Engineer: The target is a DUF3805 domain-containing protein from Niastella, or possibly one domain of it: MISFLVPYLFIVLNHLNINNVPMNEFELPKTWTKDFTITYSFSTTKFKFSYDSCIYTIQPGISVPQTGVFAMTDPDRTEILKMMHELKVNTIKSKKTIAAVSDGWEKSLHFGVYVIEAGTSYTMSDTHKEIFSNACEYLHGFVLMKRSKTK

The starting design is a minibinder of 92 residues: MPRRRRRRRRERRRRREILNEIIMIFRAYEIIFRFEDKKGEDYEEEREEIREDIKAIEEDEDLSPDELEERAEEIIERLEELQREAERRRRR

Predicted complex (target, then binder):
């Protein structure tokens, strides 16, 4: 009984890994499919861009976090994906370090299942840091522009 | 609880929020103009004027939050107009 559970678990774990994009290389989709998402996370600031909507939380200054949502239009999906391609976010390489971190920062970007993490516990070339920063700033400003129009 | 101190604290917080928001929006437009303008025109002079206006607004401690929000909306409109002009030139 126990002996055939081990092969089943191995098959399930391998199935999950097979569905993931390799950690050191991925391709951004050409078109935003219904299952594709982009997520941004930095402290209490979080965005989730889905096919139909973007759900966001922002913390302006020292105020309480504010949550909102806006509809994702065809131009929105096209413009965001085009910018991520033009910035070359698929080229970013980030490696977690073993160094102790007591007072640091951490940001993440998810492009579908592909995860890019940055911060004081990560190593990234200067070129890749710039690409990552540009992507984060673009996405943050995009959310704020949409928020300003729905006020 | 003093109502005047709470109001001043809320106004200072609102002022910082408006300034941070317009600065972040401006940074996103800087990226758009840097990476989407492939015709060699990046509207550098117009962008510098807007950057200087944001700096002047940031330094003007006499602006109320309502006045600051109005100025921020004007800046957003200038950025949107500049983007539309850039799009029209790309289609030509």
């Amino acid at each position: 009984m126990i002996s055939f559970l081990v092969p089943y678990l191995f098959i399930v774990l391998n199935h999950l890994n097979i569905n993931n994009v390799p950690m050191n290389e991925f391709e951004l989709p050409k078109t935003w499919t219904k299952d594709f998402t982009i997520t941004y996370s930095f402290s209490t600031t979080k965005f989730k861009f889905s096919y139909d909507s973007c759900i966001y939380t922002i913390q302006p200054g020292i105020s309480v976090p504010q949550t909102g949502v806006f509809a994702m239009t065809d131009p929105d999906r096209t413009e965001i994906l085009k910018m991520m391609h033009e910035l070359k976010v698929n080229t970013i390489k980030s490696k977690k370090t073993i160094a102790a971190v007591s007072d640091g920062w951490e940001k993440s970007l998810h492009f579908g299942v592909y995860v890019i993490e940055a911060g004081t516990s990560y190593t990234m070339s200067d070129t890749h840091k710039e690409i990552f920063s540009n992507a984060c700033e673009y996405l943050h400003g995009f959310v704020l522009m949409k928020r300003s129009k729905t006020k | 609880m003093p109502r005047r101190r709470r109001r001043r604290r809320r106004e200072r917080r609102r002022r910082r929020e408006i300034l941070n928001e317009i600065i972040m929006i401006f940074r996103a437009y800087e990226i758009i103009f840097r990476f989407e303008d492939k015709k060699g025109e990046d509207y550098e002079e117009e962008r510098e004027e807007i950057r200087e206006d944001i700096k002047a607004i940031e330094e003007d401690e006499d602006l109320s939050p309502d006045e600051l929000e109005e100025r921020a909306e004007e800046i957003i409109e200038r950025l949107e107009e500049l983007q539309r002009e850039a799009e029209r030139r790309r289609r030509r």

Where do the two meet?

Analyst: All structures and binding effects here are predicted by computation, and none is measured in a laboratory. The binder lays helix 1 along a mostly helical site. Its M24, I25, A28, Y29, I31 and I32 cover a largely nonpolar patch around target Y138, G141, L144 and M145. Salt bridges surround that patch, joining binder E21 to target R147 and K151, binder R34 to target E130, and binder E80 to target K149.

Engineer: Round 1 makes two substitutions in helix 1, E17D and F35N. What happens?

Analyst: Binder E17 rests against target P60 and hydrogen-bonds to S63, while binder F35 lies against target L87 and N134. With both changed, predicted affinity decreases sharply, so the starting design remains the running best. D17 keeps the same partners, but N35 touches target M83 instead, and the bridge from binder R34 to target E130 disappears. Losing the aromatic ring is the likelier cause, though this round cannot separate the substitutions.

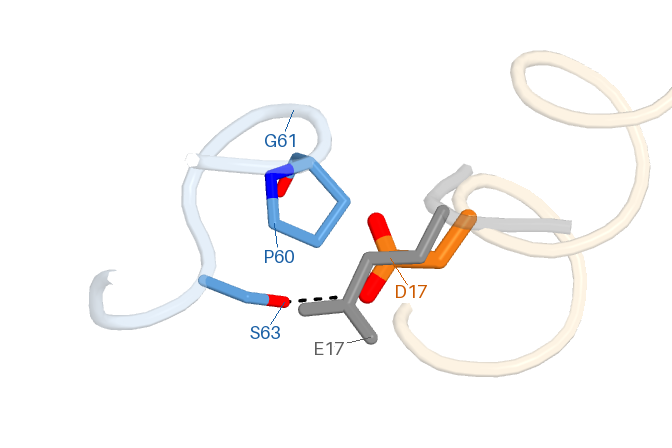
Binder E17D, with the old side chain in gray, the new one in orange, and target P60, G61 and S63 in blue. Only one of the repeated predictions is pictured each time, with dashes for its possible hydrogen bonds; the text goes by what most predictions agree on, which may be fewer bonds.

Engineer: Round 2 is R34M. What does the arginine do, and how does methionine compare?

Analyst: R34, in helix 1, pairs with target E130. The variant ranks far lower and is dropped. It has no reliable placement on the target, so its contacts cannot be read. Methionine is long but uncharged, which suggests that the charge pair helps hold this end of the helix in position.

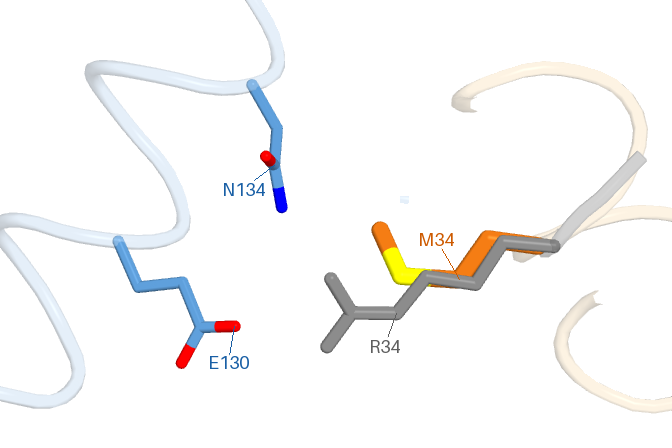
Binder R34M near target E130 and N134, with the variant laid onto the earlier design's pose.

Engineer: What about E87R in round 3?

Analyst: Binder E87 sits in helix 3 and makes no lasting contact with the target. Predicted binding is improved, and this becomes the running best. R87 forms a salt bridge with target E79. Reversing the charge probably turns an idle position near an acidic residue into an extra attachment outside helix 1.

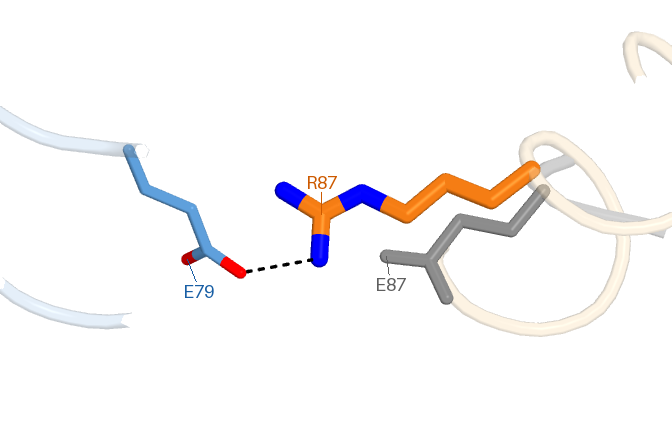
Binder E87R with target E79.

Engineer: Round 4 tries E21V on that design. How does it fare?

Analyst: E21, in helix 1, leans on target L144 while its carboxylate pairs with R147 and K151. The modelled interaction gets much weaker, and E21 stays. No dependable bound arrangement emerges for the variant. Valine could in principle suit a leucine neighbour, but it offers nothing to the basic residues, so the missing charge is a plausible cause.

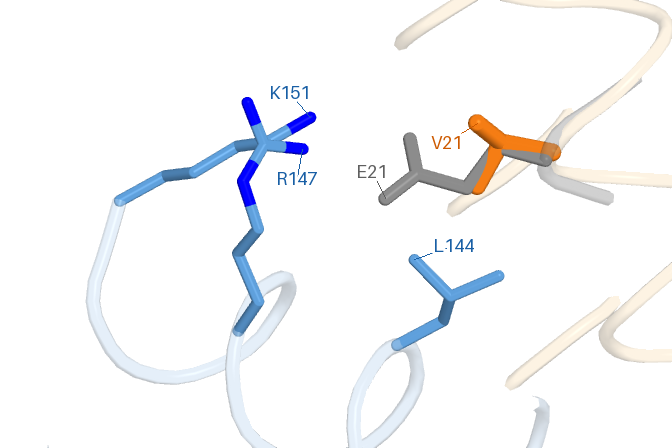
Binder E21V near target L144, R147 and K151, with the variant superimposed on the earlier design's pose.

Engineer: Round 5 combines A28N and E36L. Where do those sit?

Analyst: Binder A28, in helix 1, faces target G141, and binder E36, in the following loop, only grazes target M83. The pair ranks lower than the running best and is not kept. N28 touches target Y138 and G141 and hydrogen-bonds to the Y138 backbone, while L36 meets target K82, M83 and E86. Those added contacts do not explain the decline. Burying a polar amide may cost more than its hydrogen bond returns, but either substitution could be responsible.

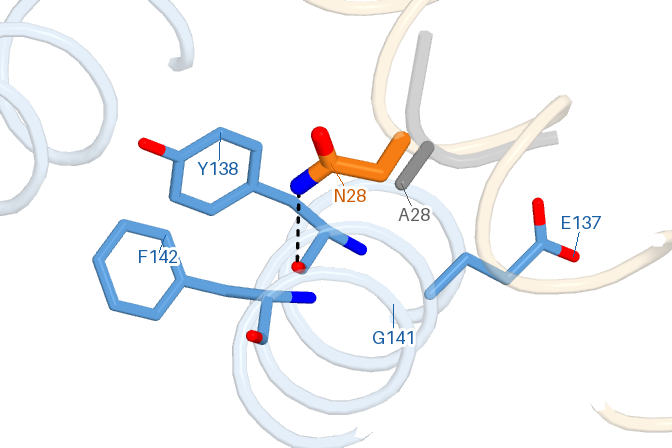
Binder A28N with target E137, Y138, G141 and F142.

Engineer: And E17Q with Y29F, in round 6?

Analyst: Both are in helix 1, where E17 contacts target P60 and S63, and Y29 lies against target M145. Predicted binding is essentially unchanged, so the running best stands. Q17 keeps P60 but loses the hydrogen bond to S63. F29 still meets M145, which binder E80 now touches too. Neither the charge at 17 nor the hydroxyl at 29 looks essential, unless their effects cancel.

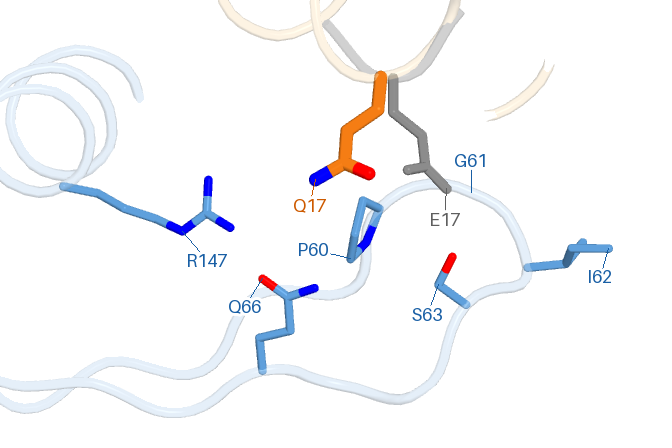
Binder E17Q among target P60, G61, I62, S63, Q66 and R147.

Engineer: Round 7 brings R14L and A28Y, again in helix 1. What is the result?

Analyst: Binder R14 has no stable partner on the target, and A28 touches only target G141. Predicted affinity increases, and both substitutions join E87R in the running best. L14 also lacks a stable partner, whereas Y28 spreads across target Y138, G141, F142 and M145. Binder I76 and E80, in helix 3, gain contact with M145 as well. Because glycine has no side chain, G141 probably leaves a hollow among nonpolar neighbours that a ring can fill. That points to Y28, although a contribution from L14 cannot be excluded.

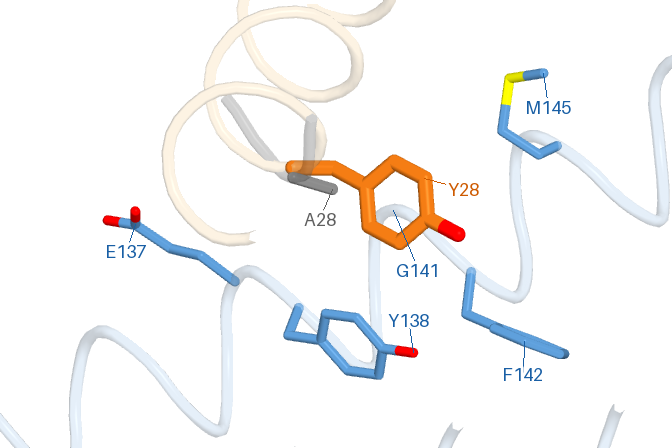
Binder A28Y with target E137, Y138, G141, F142 and M145.

Engineer: What does R91A do in round 8?

Analyst: R91 lies near the end of helix 3, with no persistent target contact. The variant ranks about level with the running best and is not adopted. A91 does not engage the target either, which fits a position outside the interface.

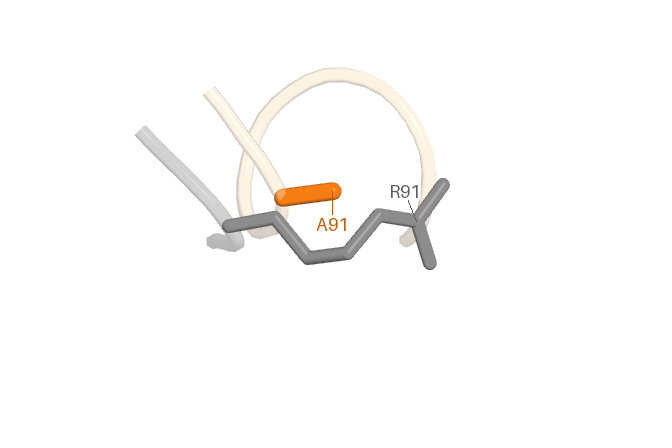
Binder R91A, with no target residue close enough to be drawn.

Engineer: Round 9 pairs Y28R with E80Y. How do they compare with the residues they replace?

Analyst: Binder Y28 covers target Y138, G141, F142 and M145, and binder E80 touches M145 while bridging to target K149. Predicted binding is greatly reduced, and neither substitution is kept. R28 still reaches Y138, G141 and F142 but loses M145. Y80 keeps M145 but loses the salt bridge, and a regained bridge between binder E21 and target K151 does not make up the difference. The cost may come from placing a charge in a nonpolar hollow, from leaving K149 without its partner, or from both.

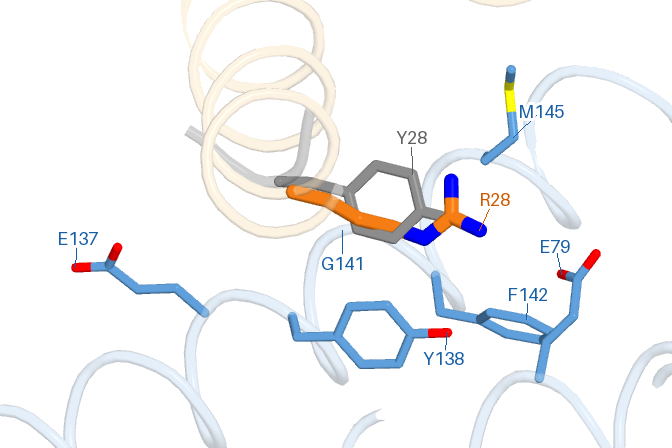
Binder Y28R with target E79, E137, Y138, G141, F142 and M145.

Engineer: Round 10 is K39S, in the loop after helix 1. What follows?

Analyst: K39 has no regular contact with the target. The modelled interaction is about as strong as before, and the running best is retained. S39 likewise finds no partner. Binder E17 picks up a hydrogen bond to the backbone of target I62, far from the substitution, with no evident benefit.

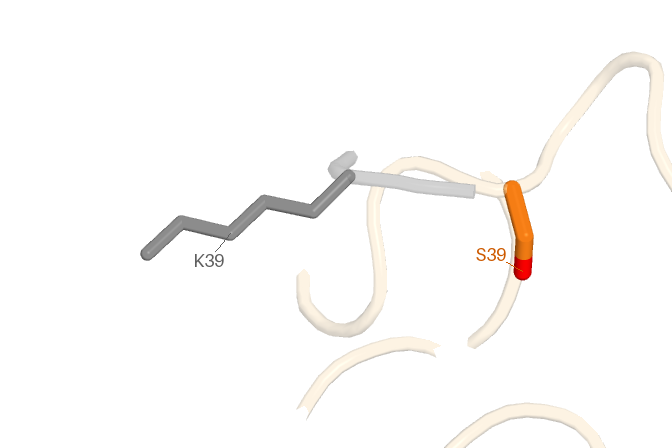
Binder K39S, with the old binder laid onto the new pose and no target residue near enough to be drawn.

Engineer: How about round 11, with E17M and Y28W?

Analyst: Binder E17 touches target P60 and hydrogen-bonds to both the side chain and backbone of S63, while Y28 occupies the patch around target G141. Predicted affinity decreases, so both are set aside. M17 keeps P60 but loses the hydrogen bonds. W28 meets the same residues as tyrosine and adds a hydrogen bond to the backbone of target Y138. Either the lost polar contacts or the bulkier ring could account for the decline.

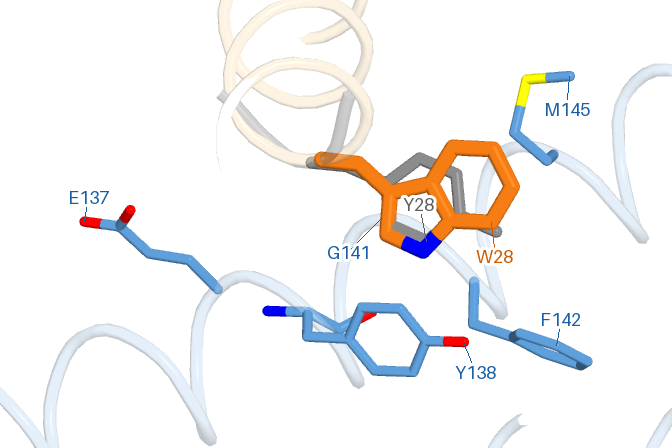
Binder Y28W with target E137, Y138, G141, F142 and M145.

Engineer: Round 12 tries E21D. What does the shorter side chain do?

Analyst: In the running best, binder E21 touches target L144 and pairs with R147. Predicted affinity holds roughly steady, and E21 is retained. D21 gives up L144 but preserves the R147 bridge, and the backbone of binder D37 gains a hydrogen bond to target E86. Set beside the large loss with valine, this suggests that negative charge matters more at 21 than contact with the leucine.

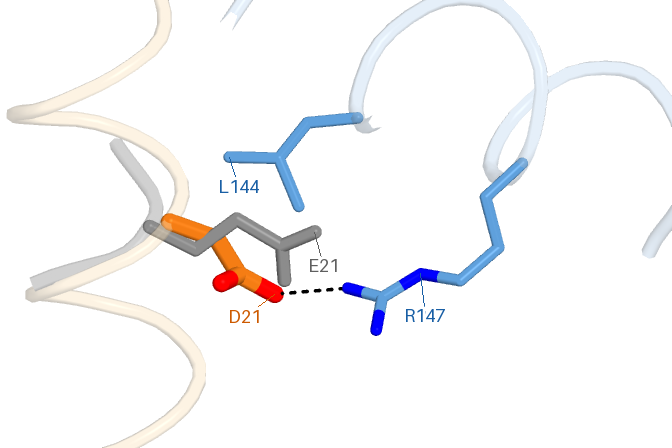
Binder E21D with target L144 and R147.

Engineer: And M24I in round 13?

Analyst: M24, in helix 1, sits against target H140 and L144. The ranking hardly moves, so methionine stays. I24 reaches both residues too, and this surface appears to accept either a flexible or a branched hydrophobic side chain.

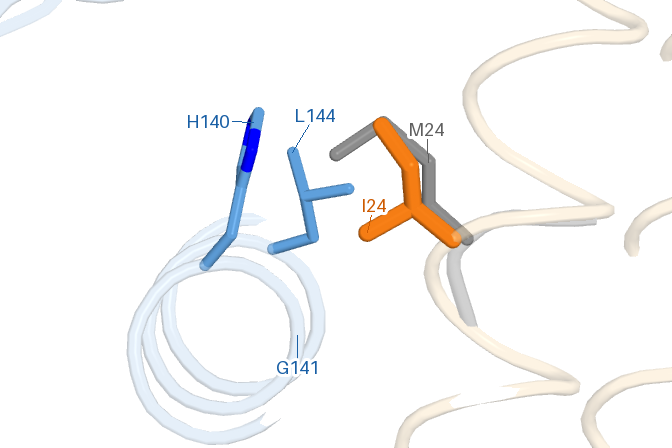
Binder M24I with target H140, G141 and L144.

Engineer: Round 14 takes E17D alone. How does it come out?

Analyst: Binder E17 starts against target P60, bonded to the backbone and side chain of S63. Predicted binding is about the same, and the running best stands. D17 loses the backbone hydrogen bond but keeps the other contacts. This makes F35N the stronger suspect for the large drop in round 1, with the caution that the surrounding design now differs.

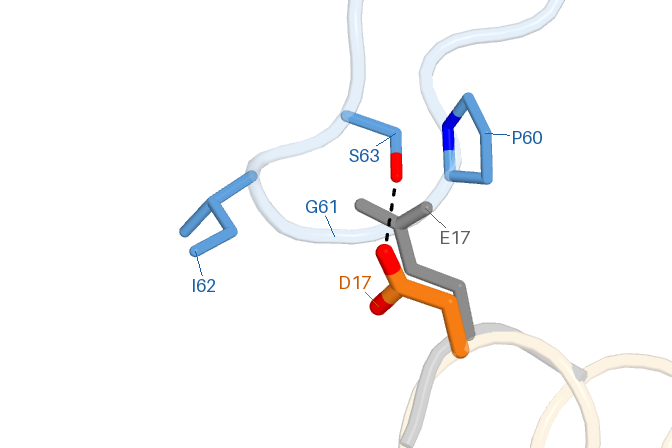
Binder E17D with target P60, G61, I62 and S63.

Engineer: Round 15 takes Y28W alone. What do the predictions show?

Analyst: Binder Y28 contacts target Y138, G141, F142 and M145. With tryptophan the modelled interaction gets weaker, so tyrosine stays. W28 keeps all those neighbours and again hydrogen-bonds to the Y138 backbone, so the contacts do not explain the loss. The larger ring may fit the hollow less comfortably. It also means that round 11 can be explained without any harm from E17M.

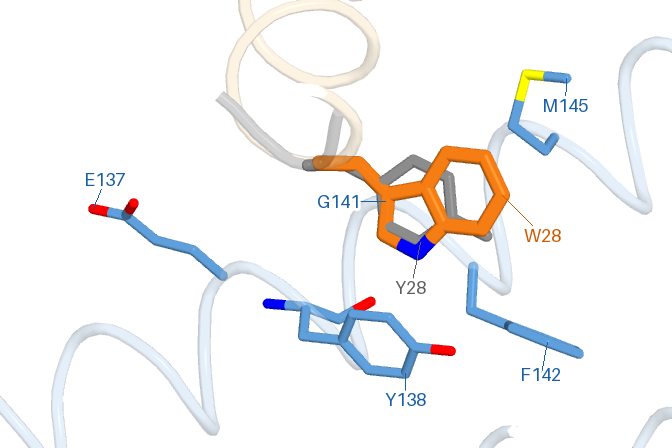
Binder Y28W beside target E137, Y138, G141, F142 and M145.

Engineer: What happens with P65L in round 16?

Analyst: P65 lies at the start of helix 3 and has no sustained target contact. There is no clear shift in predicted affinity, and the substitution is not carried forward. L65 also stays off the target, so its hydrophobic side chain presumably has nothing to add there.

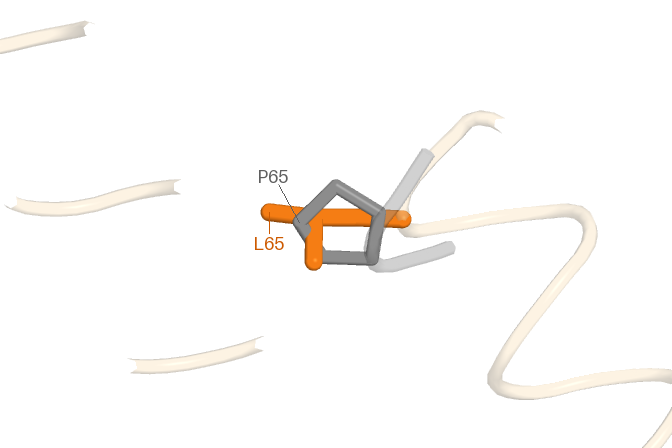
Binder P65L, with no target residue within drawing range.

Engineer: Which design is best overall?

Analyst: The one from round 7, carrying R14L, A28Y and E87R. It ranks higher than the start, and its interface is predicted with confidence. Its sequence is: MPRRRRRRRRERRLRREILNEIIMIFRYYEIIFRFEDKKGEDYEEEREEIREDIKAIEEDEDLSPDELEERAEEIIERLEELQREARRRRRR

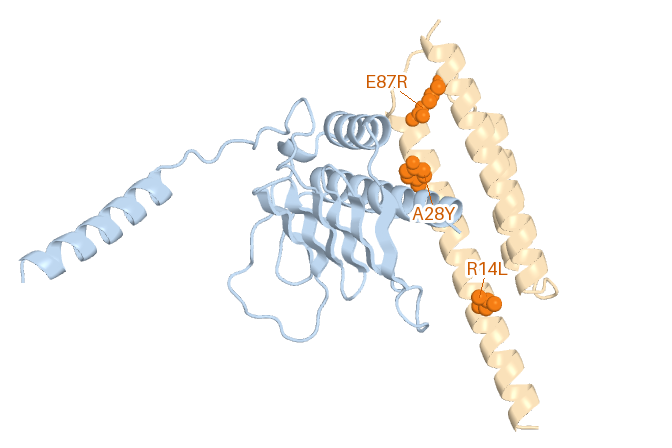
The whole final complex, with the target in pale blue, the binder in pale orange, and the side chains changed by R14L, A28Y and E87R as orange spheres.

Engineer: So what does this target want from a binder?

Analyst: The predictions favor a helix with a nonpolar face and matching charges around it. At the centre, they favor tyrosine at binder position 28, over target G141 and against Y138, F142 and M145, though its gain is seen only together with R14L. Binder I25, Y29, I31, I32 and I76 extend that face. Methionine or isoleucine serves at 24, and F35, beside target M83 and L87, probably needs to stay hydrophobic.

Around the edge, they favor an acid at binder 21 for target R147, arginine at 34 for target E130, and arginine at 87 for target E79. An acid at 80 for target K149 may help, but is never tested alone. Binder position 17 tolerates aspartate and apparently glutamine, and the substitutions at 39, 65 and 91 make little difference.

The predictions argue against removing the charge at 21 or 34, and against tryptophan at 28. Asparagine and arginine at 28, and asparagine at 35, also look unfavorable, though each appears only alongside another substitution.